Researcher: A protein face built largely from β-strands mixes greasy side chains, charges and backbone groups, and a binder has to suit them all. The target is archaeal elongation factor 1-beta: MELNVVTTLRIMPTDPGIDLESIKEDLEEIVKQFGKIHKTEVKPVAFGLNSLEVVILLNDSKGGMEEIESRVRGLNGVGSVEVIDISRL

The starting binder is a nanobody: QVQLVESGGGLVQPGGSLRLSCAASGIIFRDSFMGWYRQAPGKQRELVARSLDADSTDYADSVKGRFTISRDNDKSTVYLQMNSLKPEDTAVYYCNIYDLLKGASEFRRSWGQGTQVTVSS

Predicted complex (target, then binder):
């Protein structure tokens, strides 16, 4: 499988009590249909919230970026999803 | 700042072997995507081998089974083992590292200066 696109998502939970590990697990199930997760990081943001930053590898001929964004936005506990970087390898 | 130093090129007869090295500094090597590209005279630069992580490597069809990319995180070095070399492998080989810059949310591509590989009898 040729993974030739790297993208970074920033996922903000709705509340500080949301379990980011559960979101990560759900994200893994979504992403595996299109590519793979390379790295995840929990980063503090303003207002005492933590964000989940995820580096995802994709194949551009298979697509999947829009589908991933849409499905992740629909996950329980997800407040927002932002694509903060997208690049061809 | 990112620095890539390539070595190991040279002149070799068909069927021979060479091992290219690319030593990297100024990056978080363990998390980087790494690759080897080549450019023959008058041709466009093309991917030869790419390592994204331990289980995700890509090879050009023309080199599969003959070339192996590997990395040594302790030495911050990526390698290309080239076996069964053919005249069509003659090119300048470039190391490429794609890394997330410190404090930034985007990746930056860095290239080495290139090392010449010539396969000729």
């Amino acid at each position: 499988m040729e993974l030739n696109v790297v993208t970074t998502l920033r996922i903000m939970p709705t509340d500080p009590g949301i379990d980011l590990e559960s979101i990560k697990e759900d994200l893994e199930e979504i992403v595996k249909q299109f590519g793979k997760i390379h790295k995840t990081e929990v980063k503090p943001v303003a207002f005492g919230l933590n964000s989940l930053e995820v580096v995802i590898l994709l194949n551009d001929s298979k697509g999947g970026m829009e589908e991933i964004e849409s499905r992740v936005r629909g996950l329980n506990g997800v407040g927002s999803v932002e694509v903060i970087d997208i690049s061809r390898l | 700042q990112v620095q890539l130093v390539e070595s190991g090129g040279g002149l070799v007869q068909p069927g021979g072997s060479l091992r290219l090295s690319c030593a990297a500094s100024g990056i978080i090597f363990r998390d980087s995507f790494m690759g080897w590209y080549r450019q023959a005279p008058g041709k466009q630069r093309e991917l030869v081998a790419r390592s994204l992580d331990a289980d995700s490597t890509d090879y050009a069809d023309s080199v599969k089974g003959r070339f192996t990319i590997s990395r040594d995180n302790d030495k911050s070095t990526v390698y290309l083992q080239m076996n069964s070399l053919k005249p069509e492998d003659t090119a300048v080989y470039y190391c490429n590292i794609y890394d997330l810059l410190k404090g930034a949310s985007e990746f930056r591509r860095s290239w080495g200066q290139g090392t010449q590989v010539t396969v000729s009898s």

Modeller: Every structure and binding outcome here is a prediction, with no affinity measurement behind it. Numbering runs sequentially along each chain, without an antibody scheme. Mutations are always in the binder, and the start, our current lead, has no reliable pose.

Researcher: Take D58S+S105E+R109Y, in CDR2 and CDR3, with no known contacts to lose. Would swapping the current lead for this variant improve our hit?

Modeller: No, it's predicted to be a lateral change. Rearranging these charges still leaves the binder without a convincing placement.

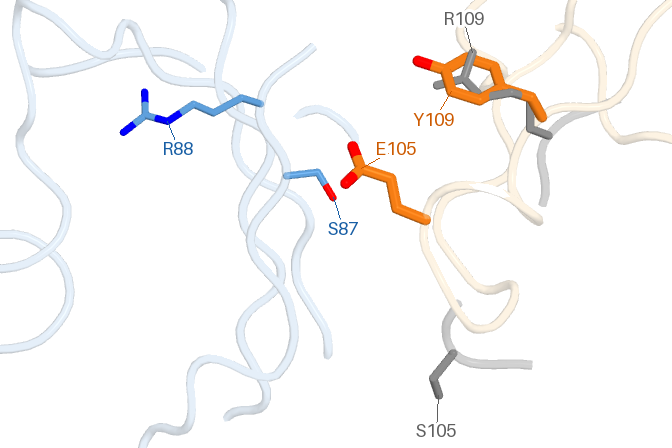
S105E and R109Y near target S87 and R88, with the old binder laid onto the new pose; old side chains are gray, new ones orange and target residues blue. Dashes in these pictures mark polar contacts in a single prediction; the text counts only contacts that most of the models share.

Researcher: In which direction does F33Y+R109K, in CDR1 and CDR3, push binding?

Modeller: Downward, in the prediction. Adding a hydroxyl and exchanging one cation for another look mild, but without a dependable pose I can't explain the decline.

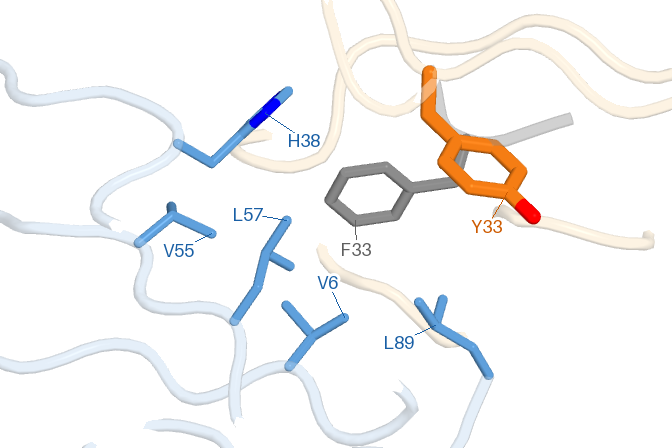
F33Y with target V6, H38, V55, L57 and L89.

Researcher: Would F33Y+L52V+D58S, which also alters CDR2, outcompete the current lead?

Modeller: No, it is predicted to lose, and the pose stays uncertain. Both losing variants share F33Y, which casts suspicion on the hydroxyl without isolating it.

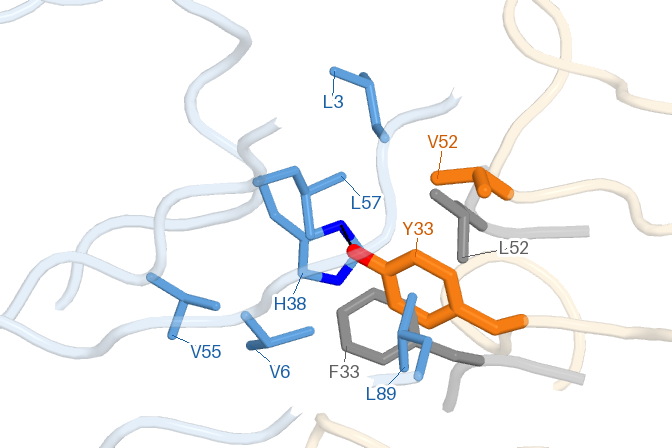
F33Y and L52V with target L3, V6, H38, L57 and L89.

Researcher: Neither S56 in CDR2 nor S105 in CDR3 has an established partner. Rate S56T+S105G: helps, hurts, or neutral?

Modeller: It helps predicted binding and becomes the current lead. A credible pose appears, with T56 hydrogen-bonding to target K36 and the G105 backbone to target T8. Threonine may steady its loop while glycine lets CDR3 bend toward the strand, but I can't divide the credit.

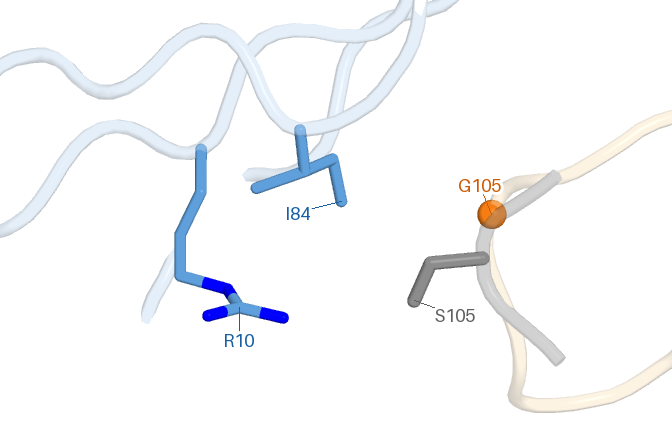
S105G with target R10 and I84.

Researcher: D31 in CDR1 packs and forms a salt bridge with target K39, and its backbone hydrogen-bonds to H38. E106 in CDR3 only grazes target D85. Should I expect D31Y+E106N to boost binding?

Modeller: No, expect a steep decline, with no trustworthy pose left. Tyrosine cannot pair its charge with the lysine as aspartate does, which may be the larger cost.

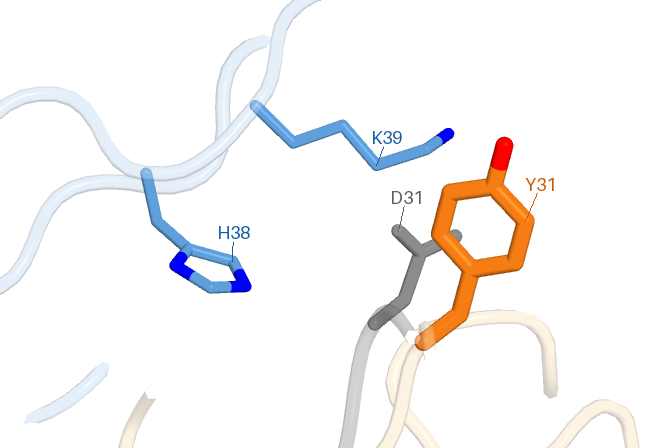
D31Y with target H38 and K39.

Researcher: R50 in CDR2 forms a salt bridge with target E2. In CDR3, Y98 hydrogen-bonds to target S87 and lies against S87 and L89, while R109 bonds to the R88 backbone. Would swapping in R50I+Y98S+R109W improve our hit?

Modeller: No, it's a predicted setback, and the pose becomes uncertain. Both arginines and an aromatic ring go at once, which probably removes too much of the hold on the target's chain ends.

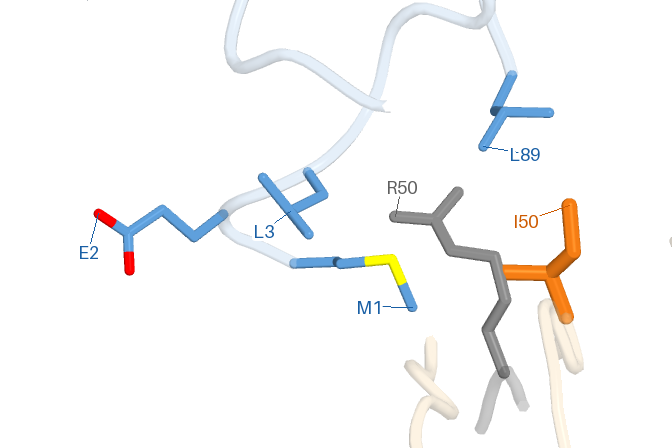
R50I with target M1, E2, L3 and L89.

Researcher: L52 rests against target L3, L57 and L89, L100 in CDR3 brushes K39, and G105 has its bond to T8. In which direction does L52Y+L100Q+G105P push binding?

Modeller: Nowhere; predicted binding stays put, so we keep the current lead. Y52 retains the leucine contacts and adds a hydrogen bond to the L3 backbone, while Q100 meets target V6. Proline, which has no backbone NH, loses the T8 bond, and binder D31 loses its H38 bond and K39 packing. Gains and losses seem to cancel.

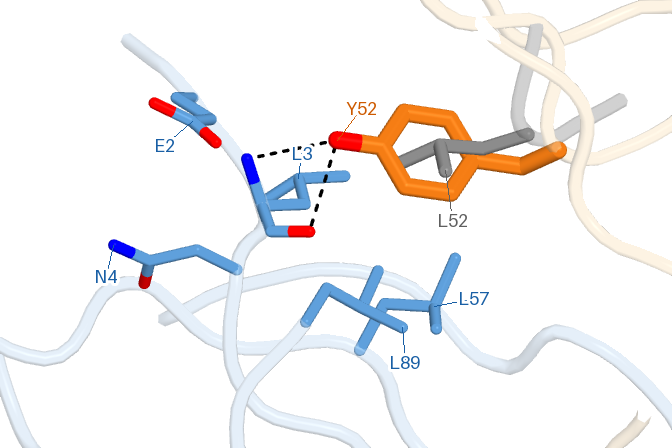
L52Y with target L3, L57 and L89.

Researcher: In CDR3, A104 has no regular partner and E106 just reaches target D85. Would A104T+E106R outcompete the current lead?

Modeller: Yes, the prediction says it would, and both mutations carry forward. R106 forms a salt bridge with D85, packs against I84 and D85, and hydrogen-bonds to the I84 backbone. Binder F107 gains a backbone bond to D85, while T104 only skims target K43 and I84. Replacing a like charge with an opposite one plausibly draws the loop in, though T104 may contribute.

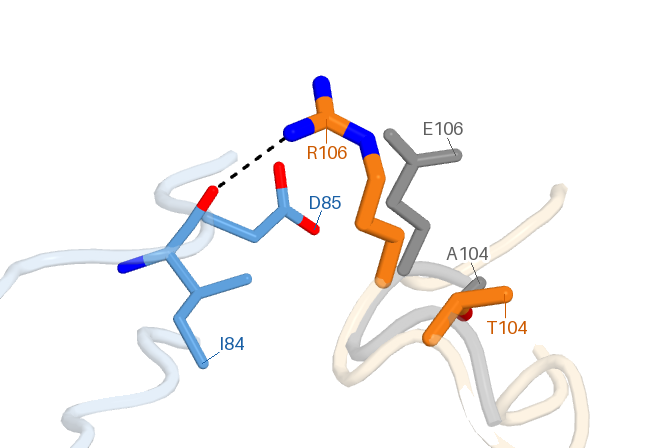
E106R and A104T with target I84 and D85.

Researcher: D31 holds target H38 and K39, and T56 bonds to target K36. Rate D31A+T56V.

Modeller: It hurts predicted binding badly, and no reliable pose survives. Alanine removes the carboxylate, and valine keeps threonine's shape without its hydroxyl. Two lysines probably lose their polar partners together.

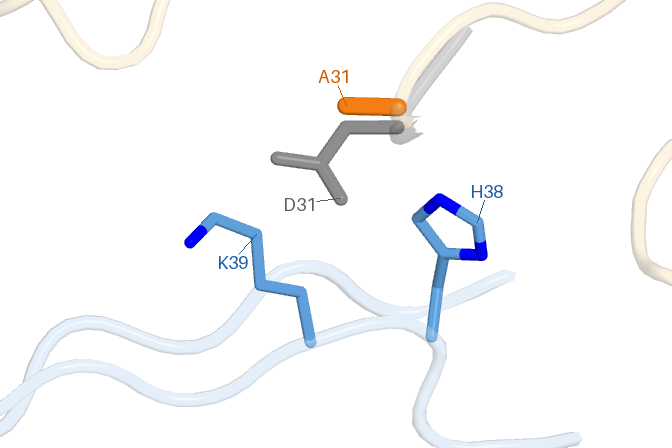
D31A with target H38 and K39.

Researcher: Y98 now sits against target V6 and L89 and bonds to S87, while L100 brushes K39. F107 covers target V6 and V55, with its backbone bonded to D85. Should I expect Y98L+L100V+F107L to boost binding?

Modeller: Yes, a boost is predicted, making this the current lead. L107 keeps the backbone bond and nestles against V6, T8, D85, I86 and S87. V100 meets T8, although L98 makes only light contact and binder L52 slips off L3. Smaller aliphatic side chains may let CDR3 lie closer to the sheet.

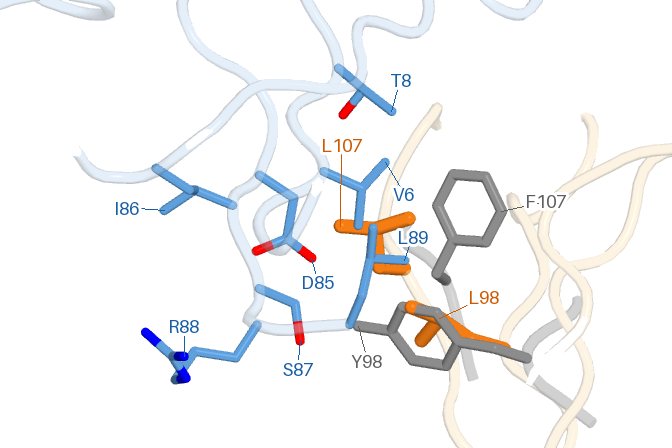
F107L and Y98L with target V6, T8 and D85 through L89.

Researcher: F33 contacts target V6, H38, L57 and L89. R50 pairs with E2 and bonds to the L3 and L89 backbones, and G105 bonds to T8. Would swapping in F33V+R50T+G105S improve our hit?

Modeller: No, it's a lateral change in the prediction, and isn't kept. V33 retains H38 and L89, but T50 hardly reaches the target. S105 keeps the T8 bond, hydrogen-bonds to target E53 and touches I84. Binder framework residues Y37 and L47 also move against L89, perhaps compensating for the arginine.

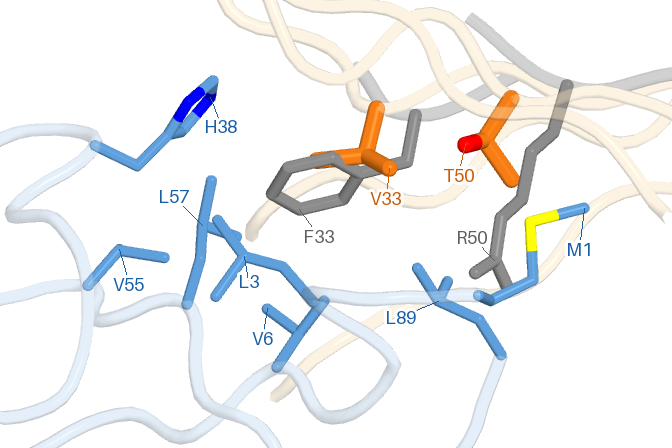
F33V and R50T with target L3, V6, H38, L57 and L89.

Researcher: T104 lightly touches target R10 and I84, and R109 bonds to the R88 backbone. In which direction does T104M+R109Y push binding?

Modeller: Sharply downward, with the predicted pose in doubt. Tyrosine may be unable to reproduce arginine's backbone bond, though methionine could also disturb the loop. The earlier, neutral variant containing R109Y had no firm pose to lose.

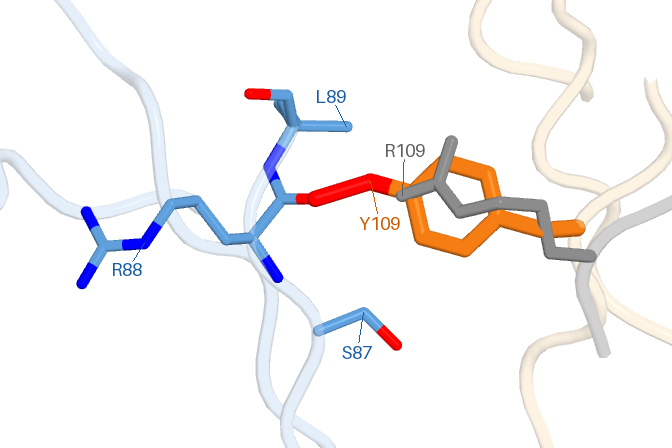
R109Y with target S87, R88 and L89.

Researcher: F33 still touches target V6, H38, L57 and L89, while L101 and K102 in CDR3 have no lasting contacts. Would F33I+L101I+K102R outcompete the current lead?

Modeller: Yes, it is predicted to, and it takes over. I33 touches only L89, and I101 and R102 still have no steady partners. Binder R50 gains packing with L89 and L52 regains L3, but the E2 salt bridge and V100's contact with T8 disappear. The smaller residue at 33 may let its neighbours settle, but the contacts don't clearly explain the gain.

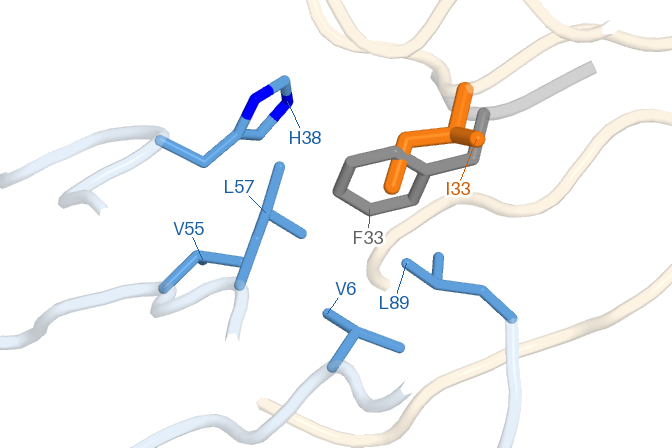
F33I with target V6, H38, V55, L57 and L89.

Researcher: D31 keeps its hold on target H38 and K39, and I33 leans on L89. Rate D31E+I33T.

Modeller: It hurts predicted binding greatly, even though E31 makes all of aspartate's contacts. T33 only grazes L89, and binder L52 loses target L57. A hydroxyl may sit poorly among those leucines, or the longer acid may shift CDR1, but the size of the drop is hard to explain from contacts.

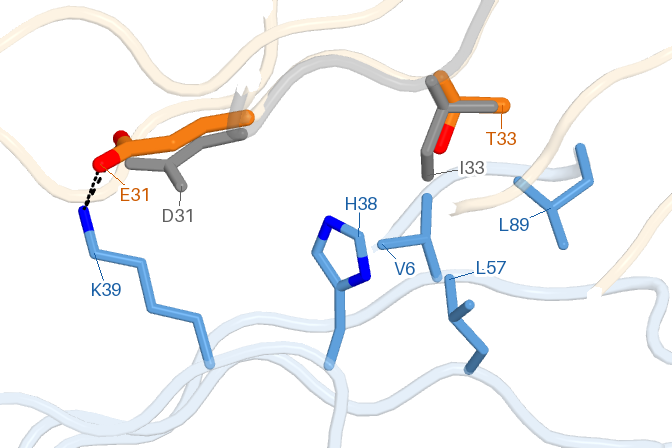
D31E and I33T with target H38, K39, L57 and L89.

Researcher: R50 lies against target L89 and bonds to its backbone, D53 in CDR2 pairs with K36, and L107 spans V6, T8 and D85 through S87. Should I expect R50Y+D53Y+L107V to boost binding?

Modeller: No, expect a large decline and an unsettled pose. Tyrosine at 53 gives up a salt bridge, and valine may be too short to fill leucine's place. Since a variant with threonine at 50 held level, losing that arginine may not be the main cause.

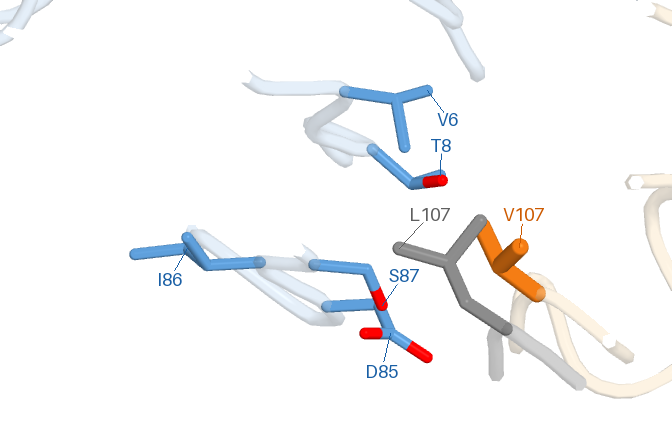
L107V with target V6, T8, D85, I86 and S87.

Researcher: D31 engages target H38 and K39, L52 sits among L3, L57 and L89, and G105 bonds to T8. Would swapping in D31N+L52G+G105W improve our hit?

Modeller: No, it's a severe predicted setback, without a credible pose. Asparagine drops the charge, glycine strips the side chain from a hydrophobic cluster, and tryptophan may crowd a spot that has tolerated smaller residues. Any of them could be responsible.

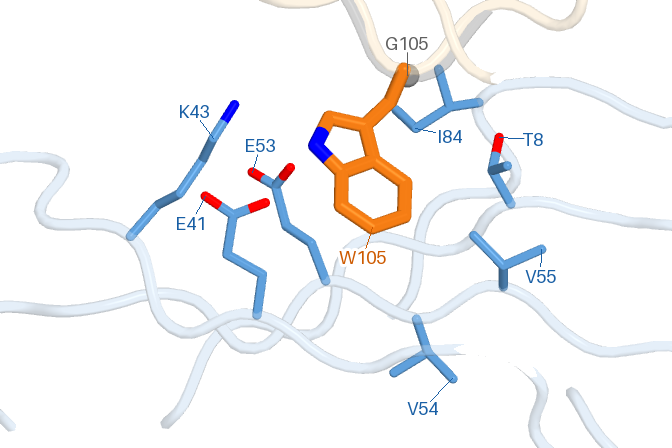
G105W with target T8, K43, E53, V55 and I84.

Researcher: T56 bonds to target K36, and L107 lies across V6, T8 and D85 through S87. In which direction does T56S+L107D push binding?

Modeller: Far downward in the prediction, and the placement becomes unreliable. Aspartate puts a charge against V6 and near the acidic D85, a likely double penalty. Serine keeps a hydroxyl, but it also undoes part of the change that first brought a pose.

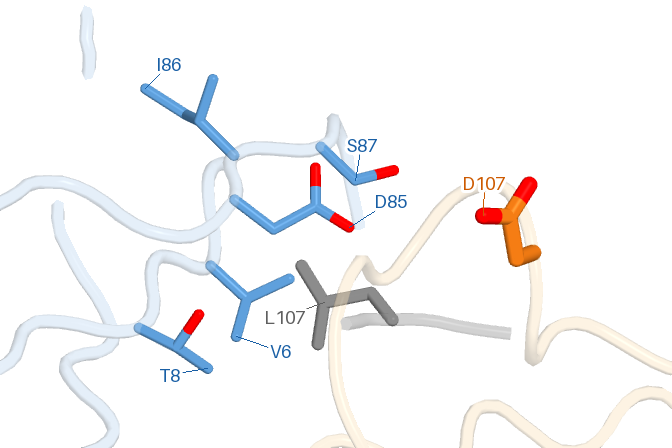
L107D with target V6, T8, D85, I86 and S87, the variant laid onto the earlier design's pose.

Researcher: Which design is best overall?

Modeller: The one carrying F33I+S56T+Y98L+L100V+L101I+K102R+A104T+S105G+E106R+F107L. It has a confidently modelled interface and is predicted to bind far better than the start: QVQLVESGGGLVQPGGSLRLSCAASGIIFRDSIMGWYRQAPGKQRELVARSLDADTTDYADSVKGRFTISRDNDKSTVYLQMNSLKPEDTAVYYCNILDVIRGTGRLRRSWGQGTQVTVSS

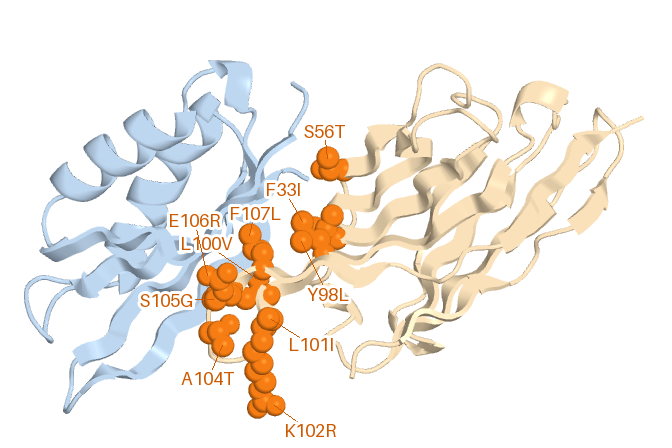
The final complex, with the target pale blue, the binder pale orange and side chains that differ from the start as orange spheres.

Researcher: So what does this target want from a binder?

Modeller: The predictions favor hydrophobic packing flanked by polar anchors. Binder L107 covers target V6, T8 and D85 through S87, and L98 adds to the cover on V6. Position 52 suits a sizeable side chain, leucine or tyrosine, against target L3, L57 and L89, with isoleucine at 33 beside L89.

The target's lysines take oxygen partners: binder D31 for K39, and D53 and T56 for K36. Backbone hydrogen bonds come from binder D31 to H38, G105 to T8 and L107 to D85, while arginines 50 and 109 reach the backbones of L89 and R88. Position 50 appears more negotiable. Arginine looks preferable to glutamate at 106, although its D85 salt bridge isn't among the final design's main contacts.

The predictions disfavor replacing D31, even with glutamate, along with hydroxyls at 33, small residues at 52, great bulk at 105, a short or charged side chain at 107, and aromatics at 109. Every mutation comes with companions, so each of these preferences remains an inference.